The target is outer membrane protein assembly factor BamE from Burkholderiales.

Target sequence: MKGFPGWMFAGVALLLSGCAAMRVYSAPPQPGESETQVIERLGEPTHRYGEGNNHLLEYMTGPWGQATFMARIGSDGRLVSYEQVLDTAHFAKIVPDKFTKDDVLRTIGAPSDTSYFPRMQREVWSYPYREANTWDSVMHVYFDDGGIVRSLQNGPDRRRTPGLGMPGSGL

Starting minibinder sequence: MKKPKEFFKQEKNGLWIPIPFDDDEIIEYGLDKLDKLQEVEIDGYRYLAEKKEYEDYIEIFFREIN

Predicted complex (target, then binder):
Amino acid sequence: MKGFPGWMFAGVALLLSGCAAMRVYSAPPQPGESETQVIERLGEPTHRYGEGNNHLLEYMTGPWGQATFMARIGSDGRLVSYEQVLDTAHFAKIVPDKFTKDDVLRTIGAPSDTSYFPRMQREVWSYPYREANTWDSVMHVYFDDGGIVRSLQNGPDRRRTPGLGMPGSGL
Amino acid sequence: MKKPKEFFKQEKNGLWIPIPFDDDEIIEYGLDKLDKLQEVEIDGYRYLAEKKEYEDYIEIFFREIN
Repeated sequence: MKGFPGWMFAGVALLLSGCAAMRVYSAPPQPGESETQVIERLGEPTHRYGEGNNHLLEYMTGPWGQATFMARIGSDGRLVSYEQVLDTAHFAKIVPDKFTKDDVLRTIGAPSDTSYFPRMQREVWSYPYREANTWDSVMHVYFDDGGIVRSLQNGPDRRRTPGLGMPGSGL
Repeated sequence: MKKPKEFFKQEKNGLWIPIPFDDDEIIEYGLDKLDKLQEVEIDGYRYLAEKKEYEDYIEIFFREIN
């Protein structure tokens, strides 16, 4: 029954919208749920990727977020796994000189920022994350012009740790 | 023994991106001889370069000016 005044209904809608970004943390879907149930629980994915007969639903936590969740949907349309992919274990899966951009997307998702150095012919994908649940860090993935990973470099997120190696910050 | 140097460019969102300079580029741009605070030009863009020296390494930060 929807007989309440419109302003009360609008207030309920705003509360539901405000909680949508937190669902990736607080309402993890379980293996065996259908893809429809996953999307009902979490909302539309940020990105989708193919993975053989499977596919991936990516949930980024926003431009200042430090987490990306990846829902792997099996060929039967049911959830196989739901993981936070911005961590040391997932970064370690990236093999320099072998991984392509598509391989990186399927492993750790889309970057928060991209940069290009023309003389060095390097495109850089940057992934802010919480390292060891302690440090605000950024993983950088460097691609050549053929889209092959050539190096990775981890470092502090200097936007979140003022004074640590920052110019003009007192050190 | 030569201290390793790391180079960083600031993006518009404040993120610092390591620049993968090779040894030839370091020499070409005079990055091995920087003052603590110096203007440099790289590929037609002007930067304010700030050097922070530690005991065992050096960090160099570029902010675009103009």

All structures and binding outcomes here are computed predictions, not measurements.

Round 1. Binder Ile17 rests against target Ser115, Phe117 and Val124, and binder Tyr29 hydrogen-bonds to target Arg119. Does I17L/Y29E reduce the binder's affinity for the target?

Prediction: Yes, affinity seems to decrease sharply, and no reliable complex emerges. Leucine's different branching may fit poorly, or the tyrosine's hydrogen bond may be missed. The starting design remains the parent sequence, on which new mutations are made.

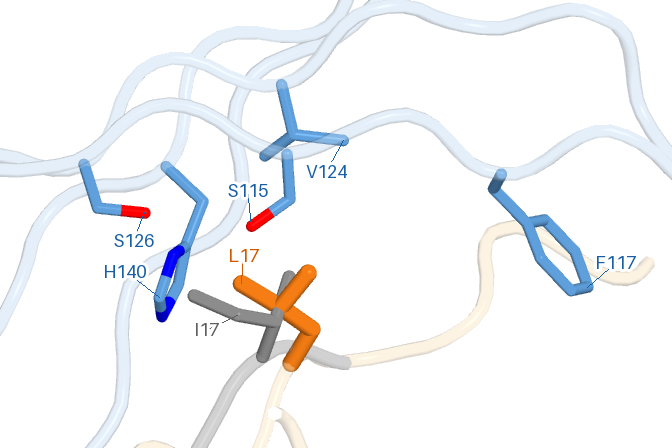
I17L near Ser115, Phe117 and Val124, with the old side chain gray, the new one orange and target residues blue. Only one of the repeated predictions is pictured each time, with dashes for its possible hydrogen bonds; the text follows the consensus of the predictions, so the two can differ.

Round 2. In the binder, helix residue Glu25 touches target Met120, and loop residue Asp43 forms a salt bridge with target Arg119. What happens to binding when the binder carries E25K/D43S?

Prediction: Binding probably deteriorates, and the binder's placement becomes uncertain. Removing two acids and adding a lysine plausibly weakens attraction to the positive Arg119. Neither mutation is kept.

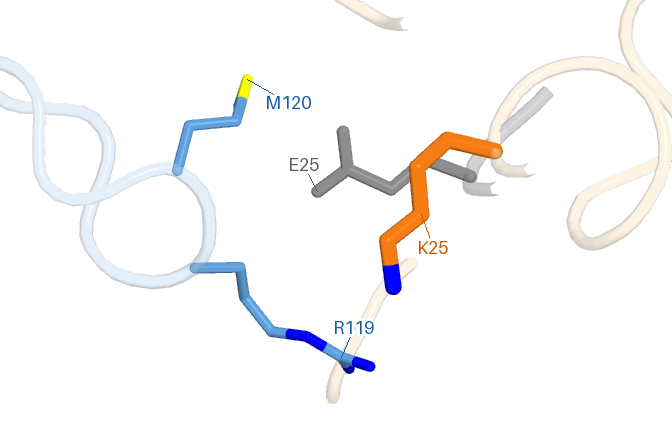
E25K beside target Arg119 and Met120.

Round 3. Binder strand residues Glu50 and Phe61 both touch target Pro167. The glutamate also hydrogen-bonds to the backbone of target Gly168, while the phenylalanine meets target Arg158 and Gly165. Is E50Y/F61L likely to harm binding?

Prediction: Yes, likely harmful, and the pair is dropped. No dependable pose shows why, but losing the glutamate's hydrogen bond or the phenylalanine's flat face could loosen the hold on this target loop.

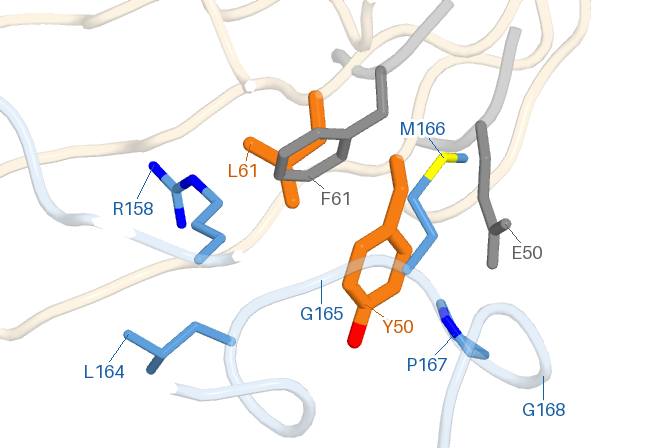
E50Y/F61L with target Arg158, Gly165, Pro167 and Gly168.

Round 4. Pro20, in a binder loop, lies against target Phe117, Met120, Arg122 and Tyr142. Is this binder improved by P20F?

Prediction: It appears not; binding worsens, and the model cannot settle on a complex. In this parent sequence, a bulky ring may disturb the contacts that compact proline makes, so the mutation is set aside.

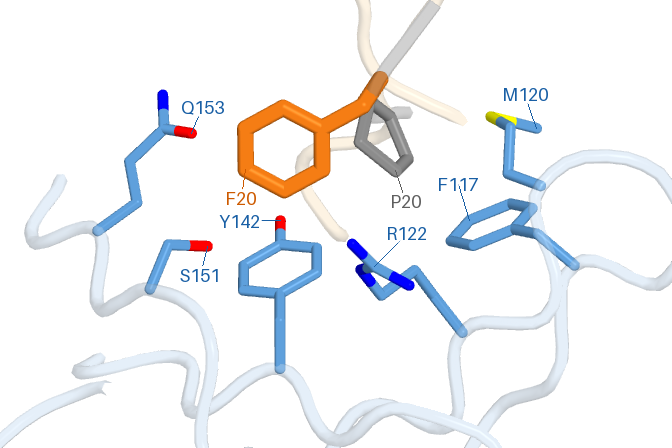
P20F among target Phe117, Met120, Arg122 and Tyr142.

Round 5. Ile17, on the binder's second strand, contacts target Ser115, Phe117 and Val124. Does I17D reduce affinity?

Prediction: Yes, affinity seems to fall steeply, leaving no trustworthy pose. Burying a charged carboxylate against phenylalanine and valine is probably costly, since it gives up water without gaining a partner. Isoleucine stays.

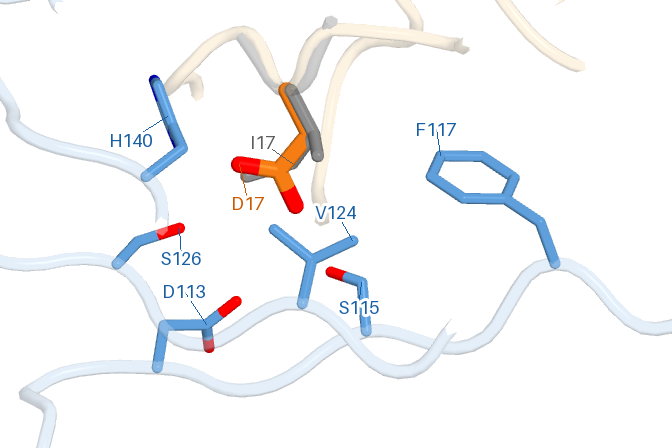
I17D facing target Ser115, Phe117 and Val124.

Round 6. Pro18, on the same binder strand, touches target His140 and Gln153, and its backbone hydrogen-bonds to target Tyr142. What happens to binding with P18L?

Prediction: Binding probably weakens, and the new contacts are uncertain. Proline's rigid ring may hold the backbone in position for that hydrogen bond in a way leucine cannot. The parent sequence is unchanged.

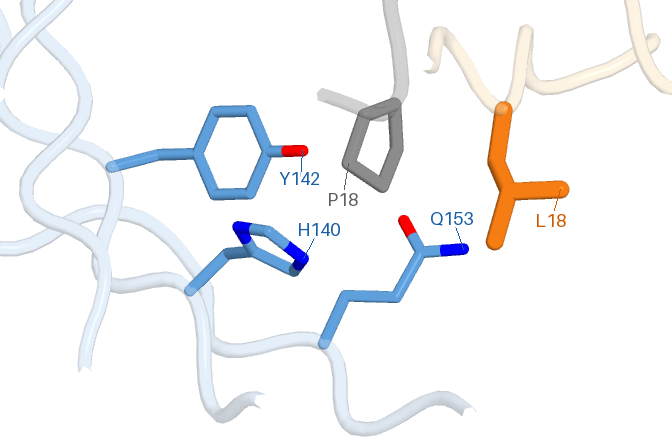
P18L with target His140, Tyr142 and Gln153.

Round 7. Lys9, on the binder's first strand, leans on target Phe117, while binder loop residue Asp35 has no lasting target contact. Is K9Q/D35G likely to be harmful?

Prediction: No, likely beneficial, and both mutations enter the parent sequence. Gln9 still meets Phe117, and Gly35 makes no steady contact. Elsewhere, binder Glu11, Ile17 and Phe21 gain packing with target Ser115, Tyr142 and Arg119, respectively. Binder Ile19 and Pro20 lose target Phe117, and Pro20 also loses Tyr142. The interface seems to resettle, though neither mutation can be credited alone.

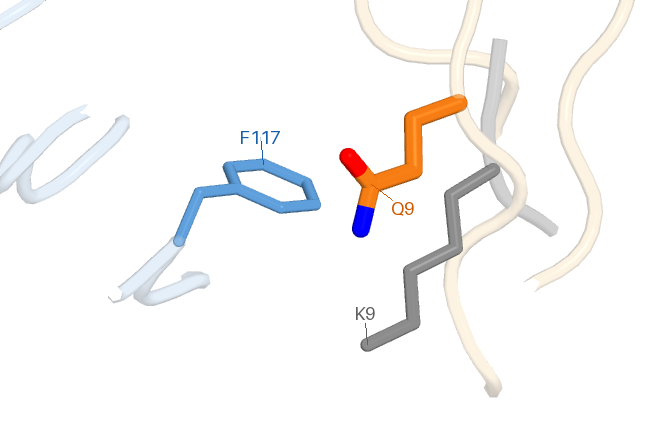
K9Q beside target Phe117.

Round 8. Binder Ile17 now touches target Phe117, Val124 and Tyr142, while Lys52, on the binder's fourth strand, has no regular partner on the target. Is the binder improved by I17Y/K52L?

Prediction: It appears not; binding worsens greatly, with no convincing complex, and the pair is discarded. Tyrosine may be too large for the space isoleucine fills, although this round cannot separate the two mutations.

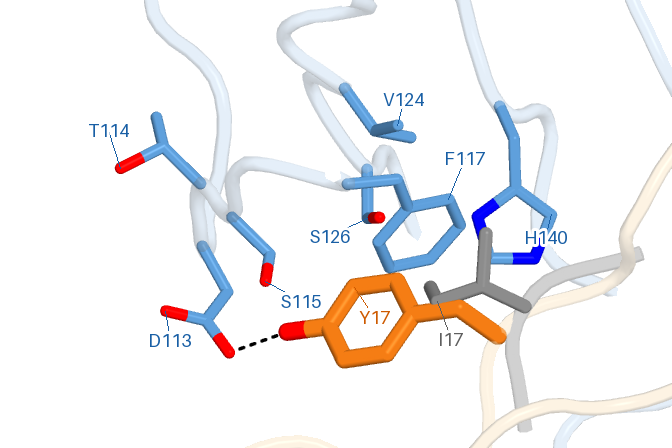
I17Y near target Ser115, Phe117, Val124 and His140.

Round 9. Binder Lys52 has no steady target contact to lose. Does K52L alone reduce affinity?

Prediction: No, affinity seems steady. Leu52 reaches target Gly165 without evident benefit and is not kept. This points to I17Y as the main cause of the predicted loss in round 8.

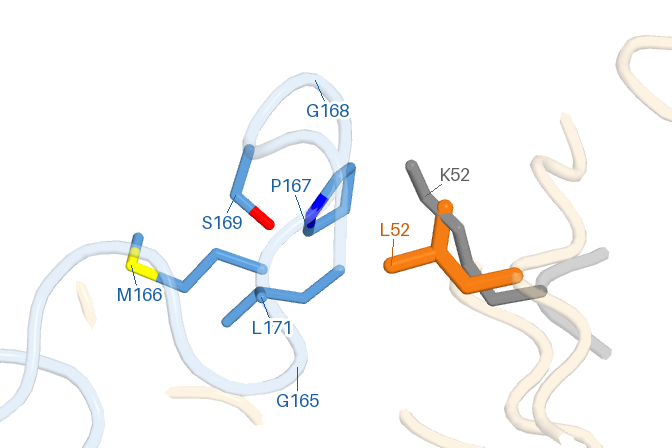
K52L alongside target Gly165, Met166 and Pro167.

Round 10. In the current parent sequence, binder Pro20 only grazes target Met120. What happens to binding when this binder carries P20F?

Prediction: Binding probably improves greatly, and P20F joins the parent sequence. Phe20 nestles against target Met120, Tyr142 and Gln153, and its backbone hydrogen-bonds to target Arg119. The binder's first strand also trades contacts: Gln10 replaces Gln9 on target Phe117, and Lys12 reaches target Ser115 and the Tyr116 backbone. Binder Glu11 loses its packing on Ser115, and binder Asn13 its hydrogen bond to target Asp113.

The same mutation is unfavorable in round 4. A reasonable inference is that K9Q/D35G leaves proline with little to contribute and makes room for an aromatic ring.

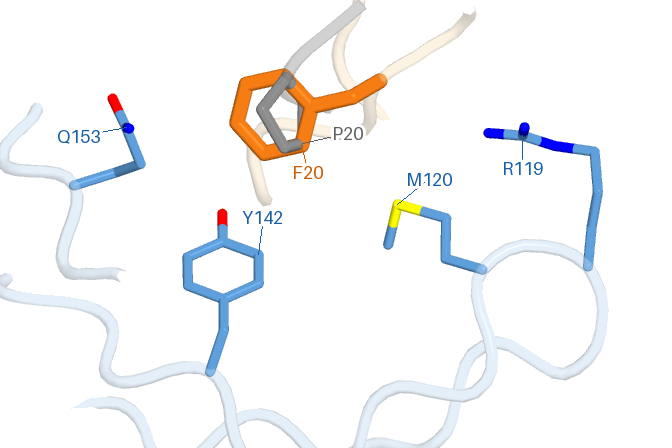
P20F with target Arg119, Met120, Tyr142 and Gln153.

Round 11. Trp16, on the binder's second strand, spans target Arg158 and Pro167. Is W16F likely to harm binding?

Prediction: Yes, likely harmful, so tryptophan is retained. Phe16 keeps Arg158 but loses Pro167, suggesting that the smaller ring cannot cover both. Binder Gln10 and Lys12 also give up the contacts gained in round 10, while binder Gln9 and Asn13 recover theirs.

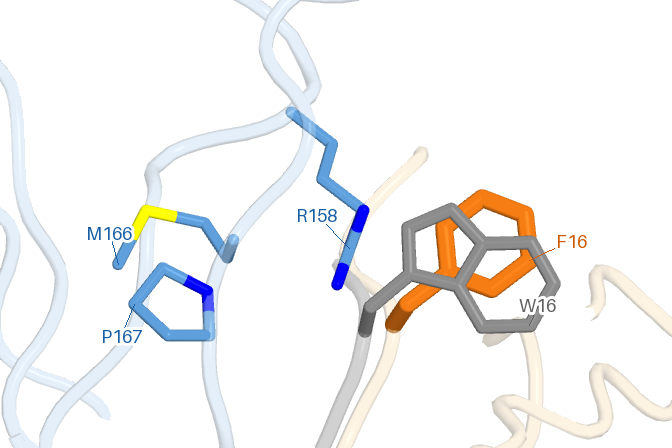
W16F near target Arg158, Met166 and Pro167.

Round 12. Binder Phe20 contacts target Met120, Tyr142 and Gln153 and bonds through its backbone to target Arg119, which also forms a salt bridge with binder Glu25. Is the binder improved by F20L/E25A?

Prediction: It appears not; binding worsens severely. Leu20 merely brushes Met120, and Ala25 hardly reaches Arg119. Lost aromatic packing and lost charge pairing may both contribute, and neither mutation is adopted.

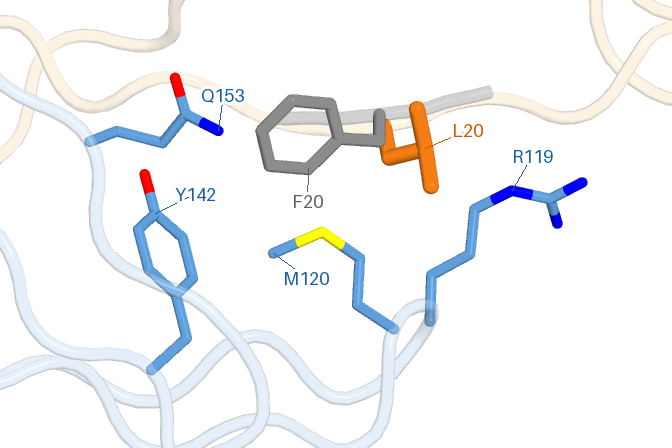
F20L among target Arg119, Met120, Tyr142 and Gln153.

Round 13. Binder loop residue Lys5 makes no stable target contact, while binder Gln10 touches target Phe117. Does K5L/Q10E reduce affinity?

Prediction: No, affinity seems about level, and the parent sequence stands. Neither new residue holds on to the target, and binder Lys12 loses its contacts. However, binder Gln9 and Glu11 take up Phe117, with Glu11 also meeting target Ser115, so neighbors on this strand apparently compensate.

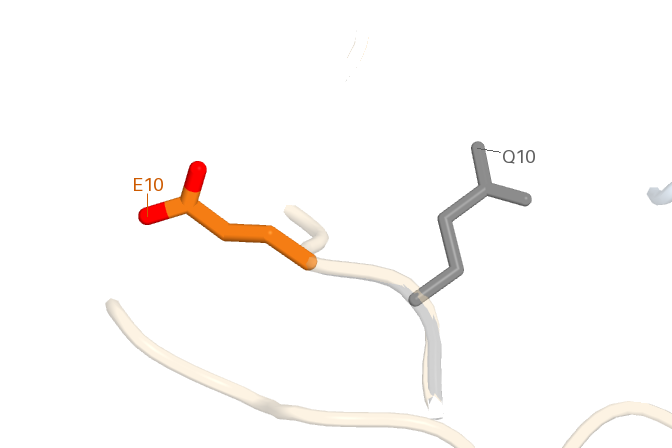
Q10E on the binder, with no target residue close enough to draw.

Round 14. Binder Pro18 engages target His140, Tyr142 and Gln153, and binder loop residue Phe21 lies against target Arg119. What happens to binding with P18F/F21Y?

Prediction: Binding probably deteriorates drastically, and no clear pose remains. Losing proline's shape is a plausible cause, given P18L, but the added hydroxyl at position 21 could also matter. Both mutations are left behind.

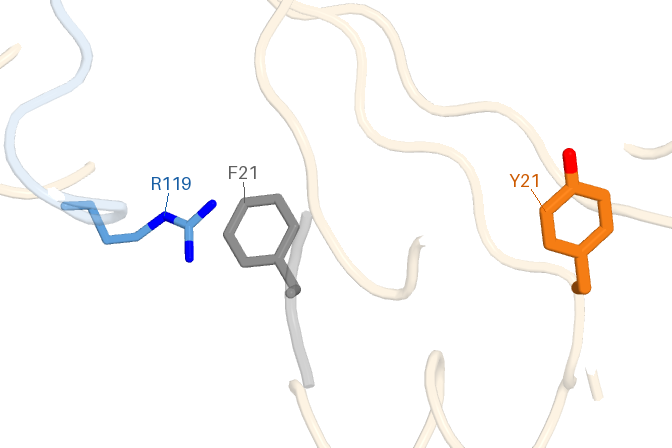
F21Y beside target Arg119.

Round 15. Binder Ile17 sits on target Phe117 and Val124, and binder Phe61 on target Arg158 and Pro167. Is I17L/F61Y likely to be harmful?

Prediction: Yes, likely very harmful; the binder cannot be placed reliably, and the pair is rejected. Sharing I17L with round 1 suggests that the site needs isoleucine's shape as well as its hydrophobicity, although neither round tests leucine alone.

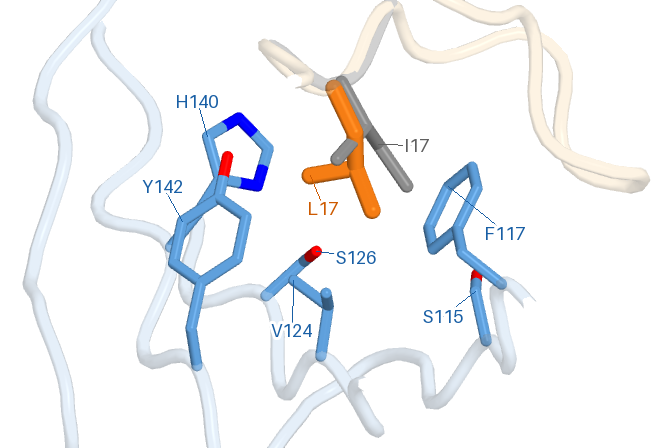
I17L near target Phe117, Val124 and Tyr142.

Round 16. Phe62, on the binder's fifth strand, has no persistent contact with the target. Is the binder improved by F62L?

Prediction: It appears not; binding hardly changes, and the mutation is not carried forward. Leu62 likewise stays off the target. Binder Trp16 loses target Pro167, and binder Glu50 its hydrogen bond to target Gly168, so the lost Pro167 contact may not fully explain round 11.

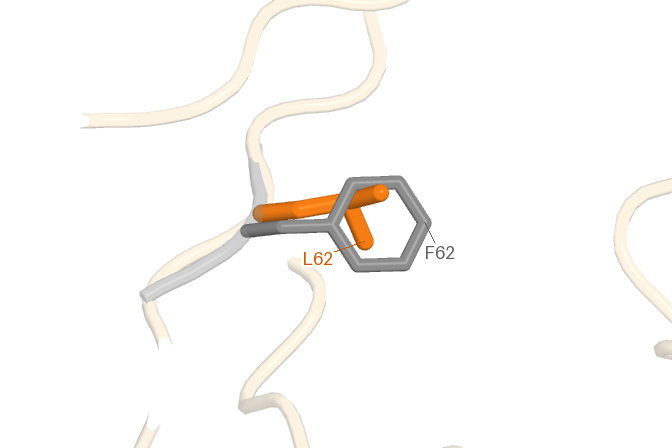
F62L on the binder, with no target residue near enough to show.

Round 17. Binder strand residues Glu6 and Phe62 both lack steady target contacts. Does E6K/F62L reduce affinity?

Prediction: No, affinity seems unchanged. Neither Lys6 nor Leu62 engages the target, which may be why even a charge reversal is tolerated. The parent sequence stays as it is.

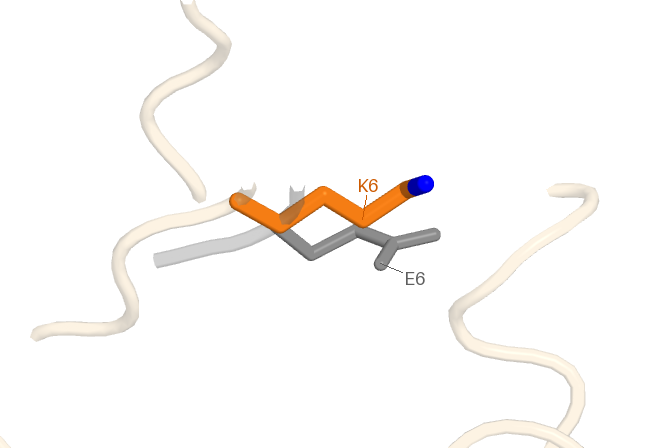
E6K on the binder, with no target residue in drawing range.

Round 18. Ile42, on the binder's third strand, just skims target Arg119, while Glu59, on its fifth, forms a salt bridge with target Arg158. What happens to binding with I42A/E59D?

Prediction: Binding probably deteriorates sharply, without a credible complex, and the pair is not kept. Aspartate preserves the charge but may be too short for the salt bridge. Alternatively, alanine may leave a gap in the binder's own fold.

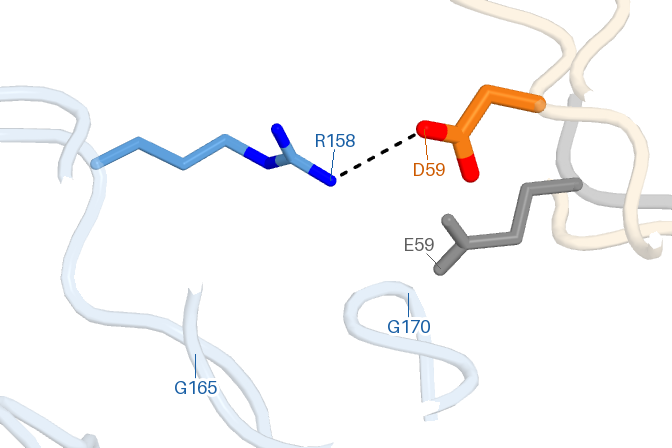
E59D with target Arg158, Gly165 and Gly170.

Round 19. Binder Ile17 covers target Phe117 and Val124, while binder Pro18 meets target His140, Tyr142 and Gln153. Is I17Q/P18I likely to harm binding?

Prediction: Yes, likely very harmful, and the bound arrangement is unresolved. A polar amide on a hydrophobic patch and the loss of proline's constraint could each contribute, in line with earlier mutations at these positions. Neither is retained.

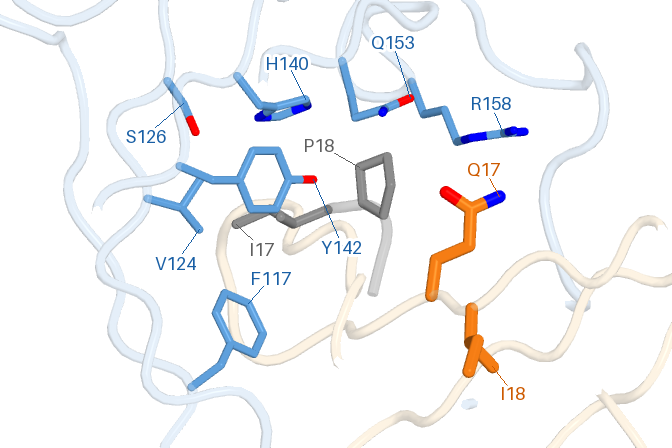
I17Q/P18I facing target Phe117, Val124, His140, Tyr142 and Gln153.

The best design overall carries K9Q/P20F/D35G. It is predicted to bind far better than the starting design, and its interface is modeled with confidence.

Final sequence: MKKPKEFFQQEKNGLWIPIFFDDDEIIEYGLDKLGKLQEVEIDGYRYLAEKKEYEDYIEIFFREIN

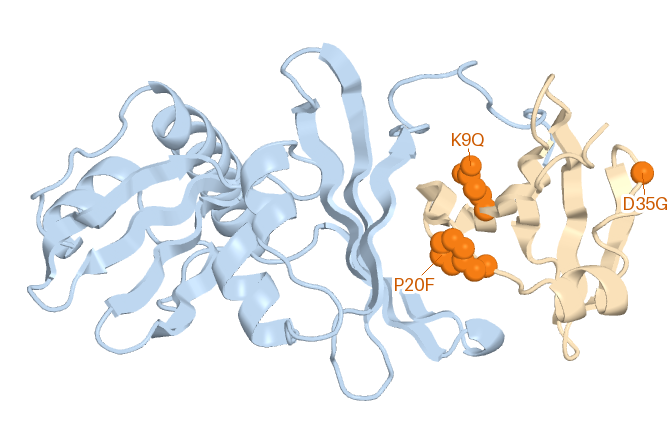
The whole final complex, with the target pale blue, the binder pale orange and the side chains that differ from the start as orange spheres.

Against BamE, the predictions favor an interface built around the binder's second strand and the loop after it. They prefer isoleucine at position 17 against target Phe117 and Val124, and proline at 18 against target His140 and Gln153, with a backbone hydrogen bond to Tyr142. Aromatic side chains flank this pair: tryptophan at 16 for target Arg158 and Pro167, and phenylalanine at 20 for target Met120, Tyr142 and Gln153. That phenylalanine helps only once K9Q/D35G is present, so a mutation can deserve a second test after its surroundings shift.

Around this core, the models favor binder Glu25 and Glu59 as partners for target Arg119 and Arg158, respectively, and binder Phe61 against target Arg158 and Pro167, though this evidence comes from paired mutations. The substitutions tried at binder positions 5, 6, 10, 52 and 62 make little predicted difference. The predictions argue against charge, polarity, extra bulk and probably even altered branching at 17, against replacing Pro18, against shrinking the side chains at 16 or 20, and against removing or shortening the acids that face the target's arginines.